# Antibody recognition of Vibrio atlanticus NudC

The target is the Nudix hydrolase domain of the NAD-capped RNA hydrolase NudC from Vibrio atlanticus: PRIFPCIIVAVRNDNKILLAQHPRHKTGMYTVIAGFLEVGETLEQCVAREVKEETGIDVSNIRYFGSQPWAFPSSMMMAFLADYAGGTLKPDYSELSDAQWFDVTSLPDVAPVGTIARQLIENT

The starting antibody Fv, with heavy (HC) and light (LC) chains each numbered sequentially: VH: EVQLVQSGAEVKKPGSSVKVSCKASGGNIKYLRISWVRQAPGQGLEWMGGIRLDNGKANYAQKFQGRVTITADESTSTAYMELSSLRSEDTAVYYCARFRKGWSASSIWGQGTLVTVSS VL: NFMLTQPHSVSESPGKTVTISCTRSSGDIAELLIYWYQQRPGSAPTTVIYRDFLFPSGVPDRFSGSIDSSSNSASLTISGLKTEDEADYYCQSWDFSSGLIVFGGGTKLTVL

Computed backbone of the complex, before any changes:
């Protein structure tokens, strides 16, 4: 079977984390930013591009956290941490229902325990 | 949201060329990739090529290699598609569009530009 | 590189289910990310989003996509057909060896 490379990234700005909500997600859950790798870019370039495209946020200090296989479609999710480096939050509503900075002490409903998305959120 | 606005309709003679523009605005367009897709009357969609606005790197469908030139002006967030040596079968609506890989992948389309090639 | 082949037309009655196929000419369909587009007459295409979310917990839409390795094809399935579903439908993917975009030939759906 083929494995599609993709990234998933937790972006921090001090005590806040960047989370986004997808329109077809039944629960209205917020999660970290994710996206597929494109031809000709590194994983770190993919992180920067996806965060910028979906949210308008620039990032720095992109560093590997871990990986998780995912079935929908068959993917290898490569997880990263990154820091806010500029830009004004401007969600791409063609892709997202919402995107916000959340205080890490007052998180909304987030990904289930055990997922790499949850681990990223908890590691911040 | 990202919006794509194209230049107006054109009527051209065979053997000439046409250059259609596509201006992107709104949203987060730094890394925007613009594709050109045409549709002849009663026919399907044909991808012609595309370009990334920030680096100006273009790629082309094999069918159009040598006849189409796609360029970008990052400062105006505008892509251009020039099709040369026009023939009557090039009569079509030419769209610019954004395609993304993703789980909920959406596309954004310009309004289309009718190019009519007639003698 | 490869082609994506669709039937020229399909038709079905309101309330029923229709399936539109998209067959890969060479190479394995499972290697592709397949997207589907709807185009009504006189309009630009719009995306029909199939149900593959990063966190798989959505309610199924009337529109769904699938892959069948034995026929080397992808399928768009529309259940509970409505007259507003009458349109042209295109499958699309990328040729990962070249980075090019490939469209299927299109299928005209008629709701009788």
């Amino acid at each position: 079977p083929r494995i599609f490379p993709c990234i998933i990234v937790a972006v921090r700005n001090d005590n806040k984390i960047l989370l986004a909500q997808h329109p077809r997600h039944k629960t209205g859950m917020y999660t970290v930013i994710a996206g597929f790798l494109e031809v000709g870019e590194t994983l770190e370039q993919c992180v920067a591009r996806e965060v910028k495209e979906e949210t308008g946020i620039d990032v720095s200090n992109i560093r590997y956290f871990g990986s998780q296989p995912w079935a929908f479609p068959s993917s290898m999710m490569m997880a990263f941490l990154a820091d806010y480096a500029g830009g004004t939050l401007k969600p791409d509503y063609s892709e997202l229902s919402d995107a916000q900075w959340f205080d890490v002490t007052s998180l909304p409903d987030v990904a289930p325990v055990g997922t790499i998305a949850r681990q990223l959120i908890e590691n911040t | 949201e990202v919006q794509l606005v194209q230049s107006g309709a054109e009527v051209k003679k065979p053997g000439s060329s046409v250059k259609v523009s596509c201006k992107a605005s709104g949203g987060n367009i730094k890394y925007l990739r613009i594709s050109w897709v045409r549709q002849a009357p009663g026919q399907g969609l044909e991808w012609m090529g595309g370009i990334r606005l920030d680096n100006g790197k273009a790629n082309y469908a094999q069918k159009f290699q040598g006849r189409v030139t796609i360029t970008a002006d990052e400062s105006t967030s505008t892509a251009y598609m020039e099709l040369s040596s026009l023939r009557s079968e090039d009569t079509a609506v030419y769209y610019c569009a954004r395609f993304r890989k993703g789980w909920s992948a959406s596309s954004i389309w310009g309004q289309g530009t009718l190019v009519t090639v007639s003698s | 590189n490869f082609m994506l082949t669709q039937p020229h037309s399909v038709s079905e009655s309101p309330g029923k289910t229709v399936t539109i196929s998209c067959t890969r000419s060479s190479g394995d369909i499972a290697e592709l990310l397949i997207y589907w587009y709807q185009q009504r007459p006189g309009s630009a295409p719009t995306t029909v989003i199939y149900r593959d979310f990063l966190f798989p917990s959505g309610v199924p839409d009337r529109f769904s996509g699938s892959i069948d390795s034995s026929s080397n094809s992808a399928s768009l399935t529309i259940s509970g057909l409505k007259t507003e579903d009458e349109a042209d439908y295109y499958c699309q993917s990328w040729d990962f060896s070249s980075g090019l975009i490939v469209f299927g030939g299109g299928t005209k759906l008629t709701v009788l």

All structures and binding outcomes here are computational predictions, and none has been measured.

## HC S106L + LC G99D

The predicted grip of the HC S106L + LC G99D candidate neither tightens nor loosens. In CDR-H3, leucine gives up the serine's hydrogen bonds to target E95, while the new aspartate in CDR-L3 rests against target V39. A loss and a gain may cancel. The starting design remains the template, the best design so far and the basis for the next candidate.

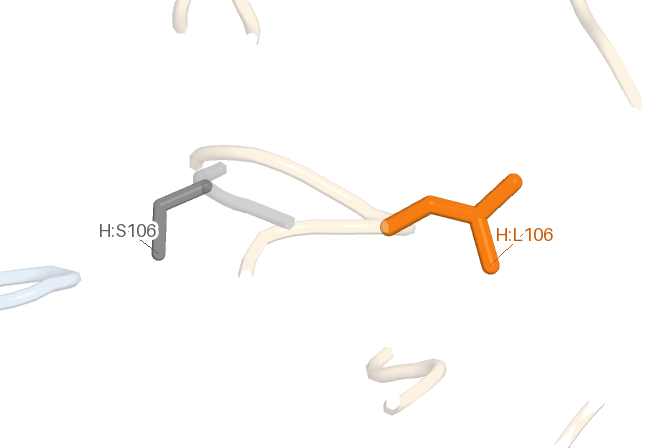
HC S106L, with the old binder overlaid on the new pose, the old side chain gray and the new orange; target residues, otherwise blue, are too distant to draw. In every panel, a dashed line is a polar contact in that particular model; only those that persist from model to model count as bonds in the text.

## HC N28E + LC P56V

Given HC N28E + LC P56V, the candidate is expected to fall far short of the template in binding. HC N28, in CDR-H1, hydrogen-bonds to the backbone of target K52, E53 and K90, whereas LC P56, in CDR-L2, has no stable contact. Glutamate lacks asparagine's amide donor, a plausible cause, but the complex cannot be modelled reliably enough to tell. Both changes are dropped.

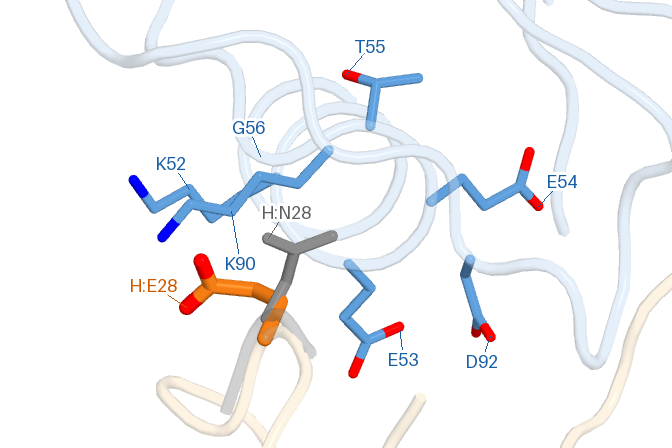
HC N28E, with target K52, E53, G56 and K90.

## HC N28Y + LC P56N

HC N28Y + LC P56N on the binder sends predicted binding far below the template's. Again no dependable pose emerges. Tyrosine may be too bulky to approach the target backbone as asparagine does, although losing the LC proline could also matter. The template stands.

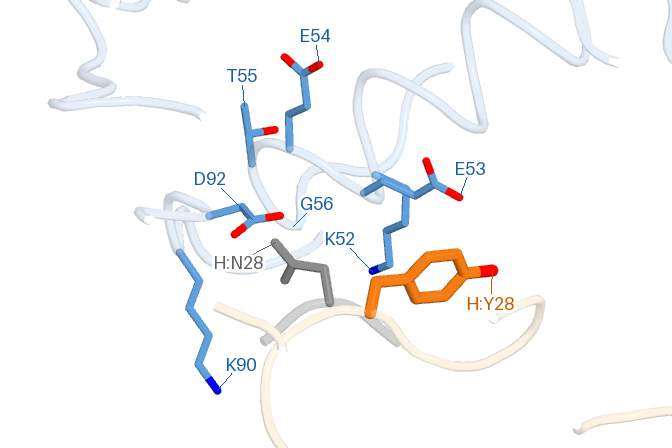
HC N28Y, with target K52, E53, G56 and K90.

## HC W103K

The HC W103K candidate is predicted to be a better binder than the template. The CDR-H3 tryptophan lies against target C6, A34, G35, F36 and P73. Lysine instead forms salt bridges with target E50 and E54, hydrogen-bonds to the A34 backbone and lies against E95. Nearby, HC R100 leaves the like charge of target R49 and pairs with target D92 in place of HC R98.

A flexible cation apparently suits this position better than a large ring because it can engage the neighbouring acids. This candidate becomes the template.

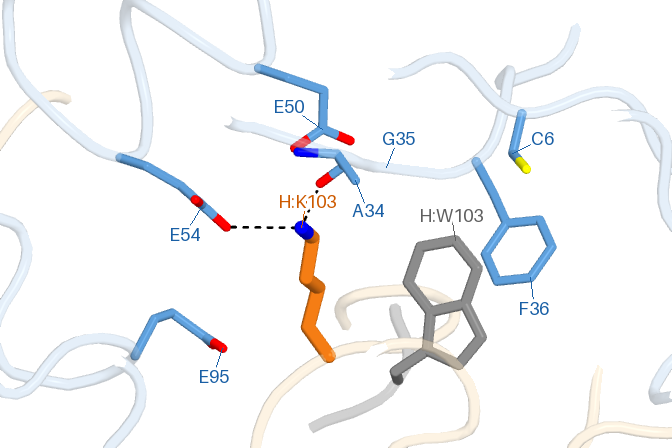
HC W103K, with target A34, F36, E50, E54 and E95.

## LC A30E + LC F53L

With LC A30E + LC F53L, the modelled association seems to improve. In CDR-L2, LC F53 has no lasting contact, but leucine nestles against target C6, A34, G35, F36 and M77, and its backbone hydrogen-bonds to W70. It thus covers much of the surface that HC W103 occupies in the starting design. LC E30, in CDR-L1, only grazes target P73.

Elsewhere, HC Y31 gains contact with target E53, and HC R98 with target D92 and S94. The contacts point to the leucine, though neither change is tested alone. Both enter the template.

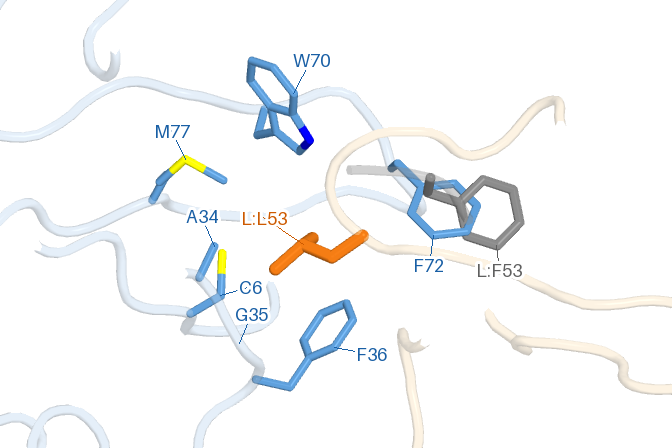
LC F53L, with target C6, A34, G35, F36, W70 and M77.

## LC G99I

The computed grip of the LC G99I candidate is about that of the template. Isoleucine reaches target E38 and V39, where glycine only brushes V39, but LC L33 loses contact with target F72. Packing seems to be exchanged with no net benefit, and glycine stays.

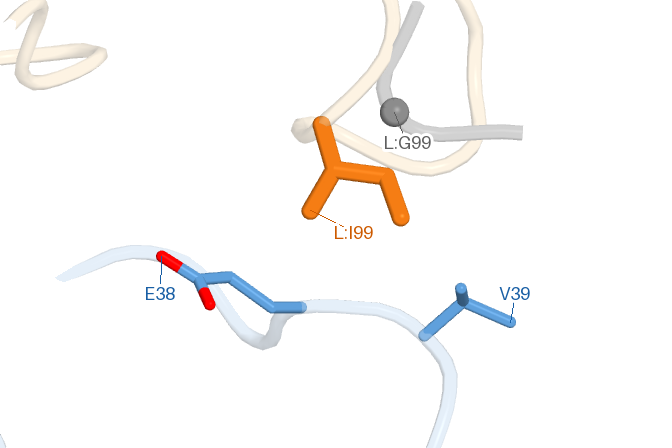
LC G99I, with target E38 and V39.

## HC K101S + LC W94F

Given HC K101S + LC W94F, binding is expected to fall short of the template's. The CDR-H3 lysine lies along target F36, which the short serine hardly reaches. LC position 94, in CDR-L3, has no stable target contact with either ring. The pose shifts, and HC R98 loses target D92 and S94. Lost packing or altered loop support could be responsible, and neither change is kept.

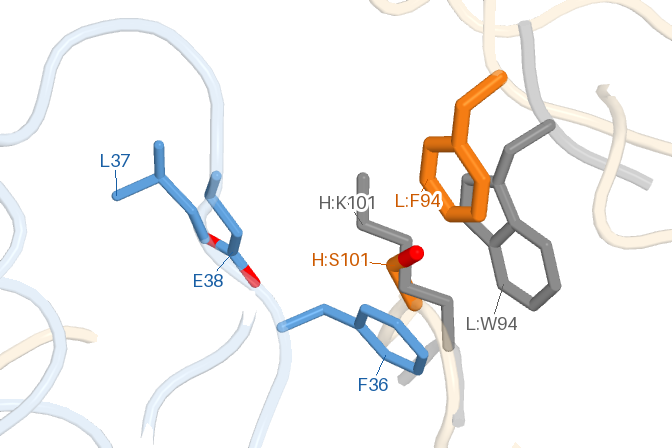
HC K101S + LC W94F, with target F36, L37 and E38.

## HC K103L + LC L53F

HC K103L + LC L53F on the binder brings predicted binding down from the template's. HC L103 touches target H22, A34 and F36 but cannot keep the salt bridges to E50 and E54. LC F53 retains the backbone bond to target W70 and spreads toward F72 and P73, leaving A34, G35 and M77. The new nonpolar contacts apparently fail to repay the lost charge pairing. The template is unchanged.

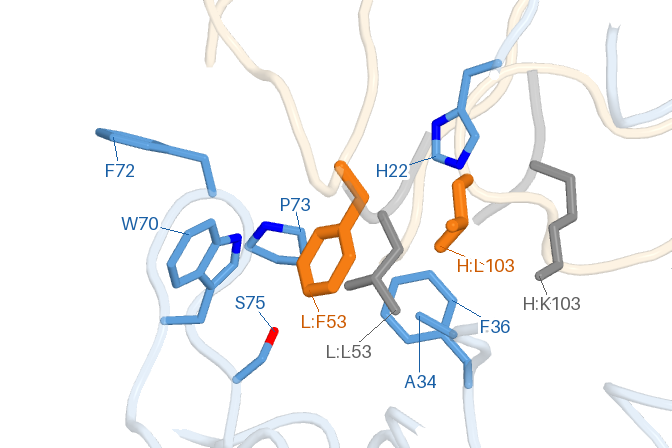
HC K103L + LC L53F, with target H22, A34, F36, W70, F72 and P73.

## LC D28S + LC S98T

The LC D28S + LC S98T candidate is predicted to be about as good a binder as the template. LC position 28, in CDR-L1, makes no stable contact, and position 98, in CDR-L3, only skims target V39 before and after. Elsewhere, HC R98 loses salt bridges while HC S104 and LC Y50 gain hydrogen bonds, perhaps in compensation. Neither change is adopted.

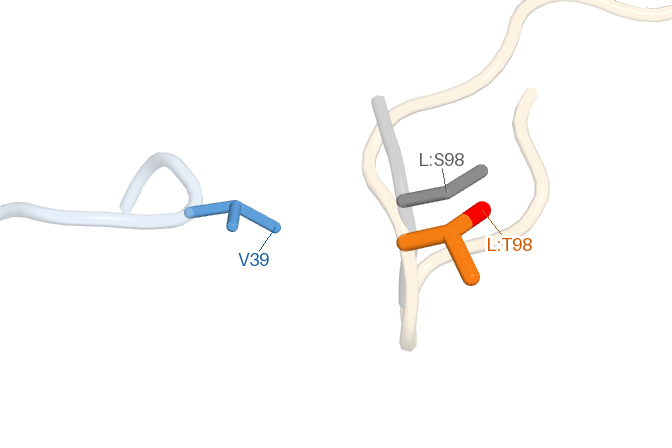
LC S98T, with target V39.

## LC L53F + LC F96I

With LC L53F + LC F96I, the modelled association seems to hold. LC F53 touches only target F36 and P73, and LC position 96, in CDR-L3, moves from target F4 to R2. The contacts do not explain why the reduced packing costs so little.

Leucine at LC 53 is evidently not indispensable, which suggests that HC K103L is the costlier half of the earlier pairing. The template stays as it is.

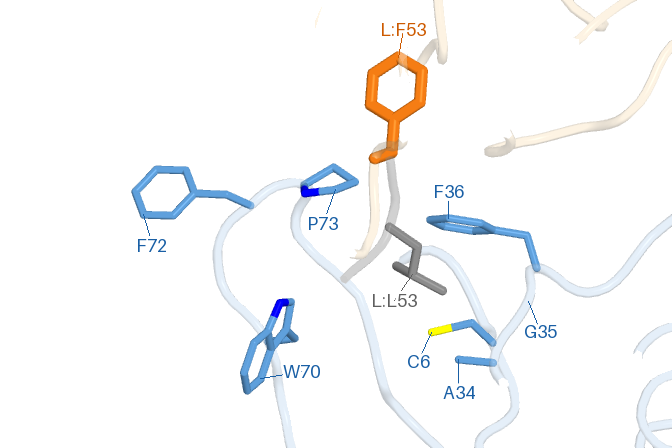
LC L53F, with target C6, A34, F36, W70 and P73.

## LC L54M + LC S98I

The predicted grip of the LC L54M + LC S98I candidate loosens. In CDR-L2, LC L54 fits against target T31, A34 and M77, of which methionine keeps only A34. LC I98 loses the serine's faint contact with target V39. Leucine's branched tip may fill this patch better than an unbranched chain, though the two effects are not separated. Both changes are discarded.

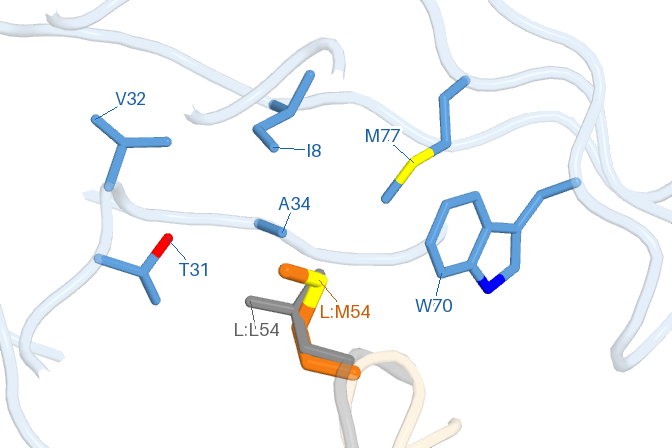
LC L54M, with target T31, A34 and M77.

## LC L53I + LC F55L

Given LC L53I + LC F55L, the candidate is expected to bind less well than the template. Isoleucine, which branches nearer the backbone, holds none of LC L53's contacts. The LC F55 ring lies against target H22, H25, M29 and T31, whereas leucine offers only a backbone hydrogen bond to R24. The pose shifts, suggesting that CDR-L2 depends on shape as well as hydrophobicity. The template is retained.

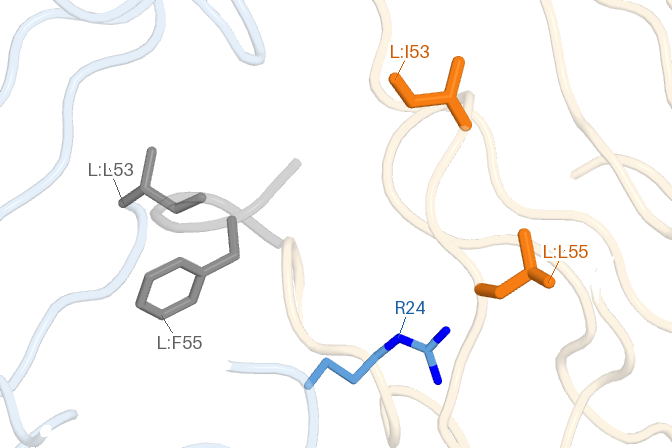
LC L53I + LC F55L, with target R24 and the old binder overlaid on the new pose.

## LC E31D + LC G99D

LC E31D + LC G99D on the binder lifts predicted binding above the template's. In CDR-L1, the shorter aspartate settles against target F4, replacing glancing contacts with P1, R2, F4 and P73. LC D99 rests on target V39 and hydrogen-bonds to its backbone, while HC K101 gains a bond to the backbone of target L37. These bonds plausibly secure that target loop. Both changes are carried into the template.

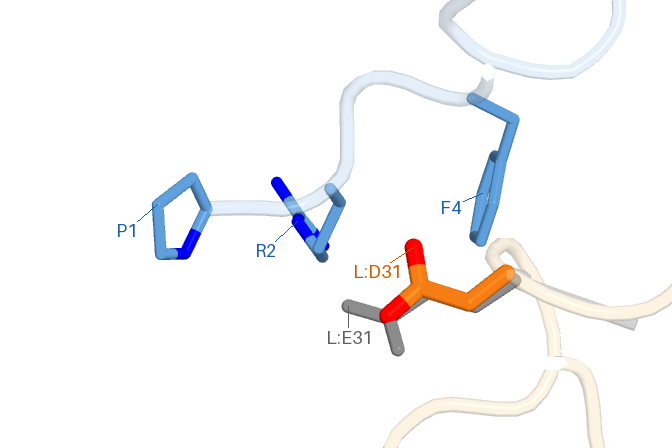
LC E31D, with target P1, R2 and F4.

## LC L54V + LC F96V

The LC L54V + LC F96V candidate is predicted to be a worse binder than the template. LC V54 loses the contacts with target T31, A34 and M77, while LC V96 still meets target F4 and adds R2. The shortened side chain at position 54 is the likelier cause, although neighbouring contacts also rearrange. Neither change is kept.

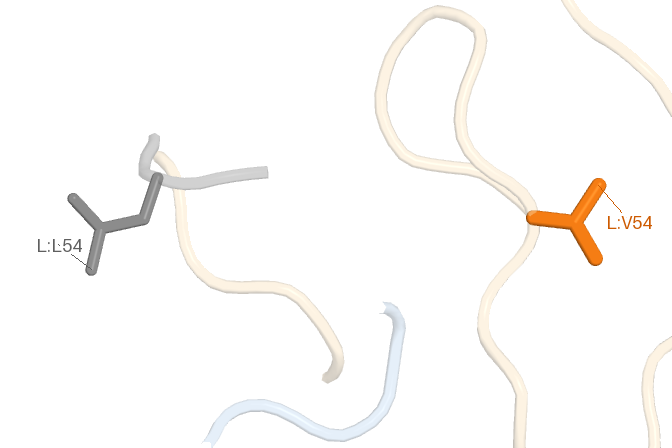
LC L54V, with the old binder overlaid on the new pose and no target residue near enough to draw.

## LC D31E

With LC D31E, the computed association seems to hold. The restored glutamate trades packing against target F4 for a salt bridge with R2, so either acid appears to serve.

Because this reversal leaves LC D99 in place, it points to LC G99D as the main source of the gain from LC E31D + LC G99D. In the first candidate, HC S106L or the different background may mask that benefit. The template keeps LC D31.

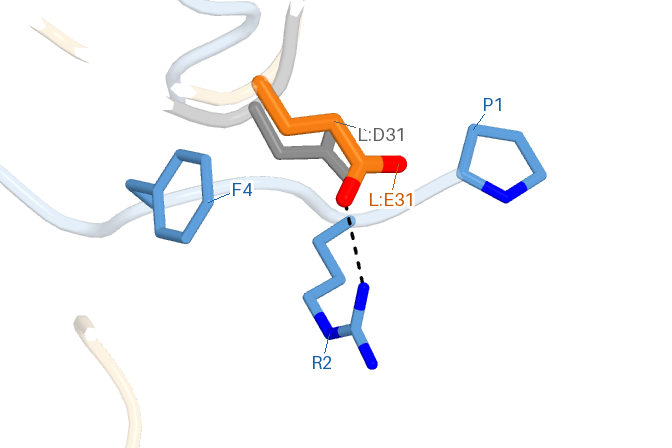
LC D31E, with target P1, R2 and F4.

## HC N28Y + LC L54M

The predicted grip of the HC N28Y + LC L54M candidate loosens sharply. Tyrosine lies against target R49, K52 and E53 but lacks asparagine's bonds to the E53 and K90 backbone. The pose shifts, and LC M54 meets target H22 instead of T31, A34 and M77. Both anchoring sites seem disturbed, so neither change takes sole blame. The template stands.

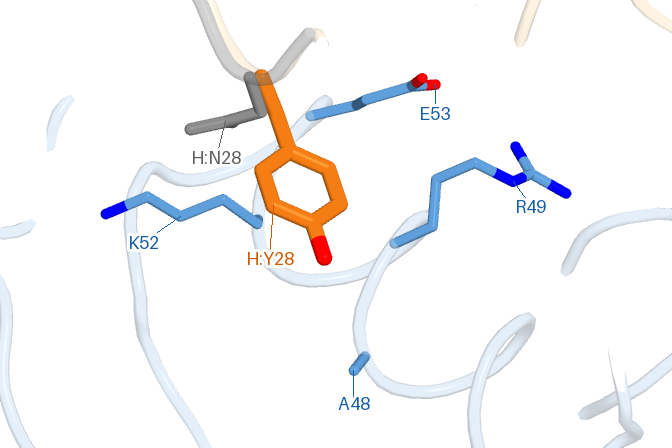
HC N28Y, with target A48, R49, K52 and E53 and the old binder overlaid on the new pose.

## LC Y50W

Given LC Y50W, the candidate is expected to roughly equal the template in binding. At this framework position, tryptophan still leans on target R24 but loses the tyrosine's hydrogen bond to it. That bond may be worth little, or new packing by HC S104 and S106 may offset it. Tyrosine stays.

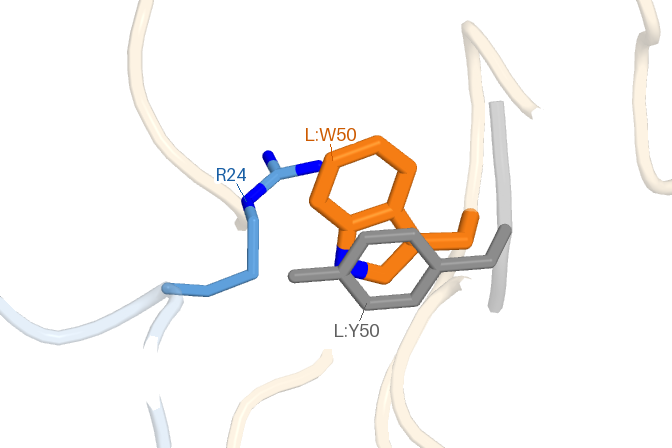
LC Y50W, with target R24.

## HC W103K + LC A30E + LC E31D + LC F53L + LC G99D

The best design overall carries these changes and is predicted, with a confidently modelled interface, to bind far better than the start: VH: EVQLVQSGAEVKKPGSSVKVSCKASGGNIKYLRISWVRQAPGQGLEWMGGIRLDNGKANYAQKFQGRVTITADESTSTAYMELSSLRSEDTAVYYCARFRKGKSASSIWGQGTLVTVSS VL: NFMLTQPHSVSESPGKTVTISCTRSSGDIEDLLIYWYQQRPGSAPTTVIYRDLLFPSGVPDRFSGSIDSSSNSASLTISGLKTEDEADYYCQSWDFSSDLIVFGGGTKLTVL

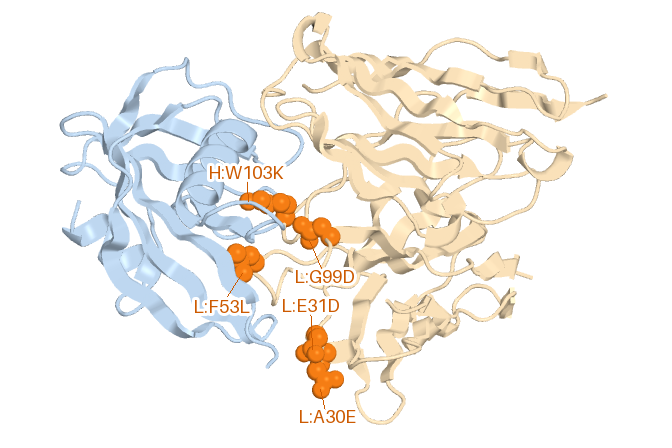
The whole final complex, with the target pale blue, the binder pale orange and side chains that differ from the start as orange spheres.

## What this target wants from a binder

The predictions favor positive charge in CDR-H3, facing the target's acidic cluster. HC K103 pairs with target E50 and E54, and HC R98 and R100 with target D92 and E95. Lysine at HC 103 has the clearest support, since it improves predicted binding as a lone change.

Beside that cluster, they favor closely fitted nonpolar side chains in CDR-L2: LC L53 against target C6, F36 and M77, LC L54 against target T31 and A34, and the LC F55 ring against target H22 and H25. Phenylalanine can be tolerated at LC 53.

They also favor short polar side chains that bond to the target backbone, namely HC N28 at target E53 and K90, and LC D99 at target V39. The long HC K101 adds packing against target F36 and a bond to the L37 backbone. LC 31 accepts either acid, and LC 50 tyrosine or tryptophan.

The predictions argue most strongly against glutamate or tyrosine at HC 28. They also disfavor leucine at HC 103, serine at HC 101, methionine or valine at LC 54, and LC L53I + LC F55L. Each of these warnings rests on paired changes, so the share of any single residue remains an inference.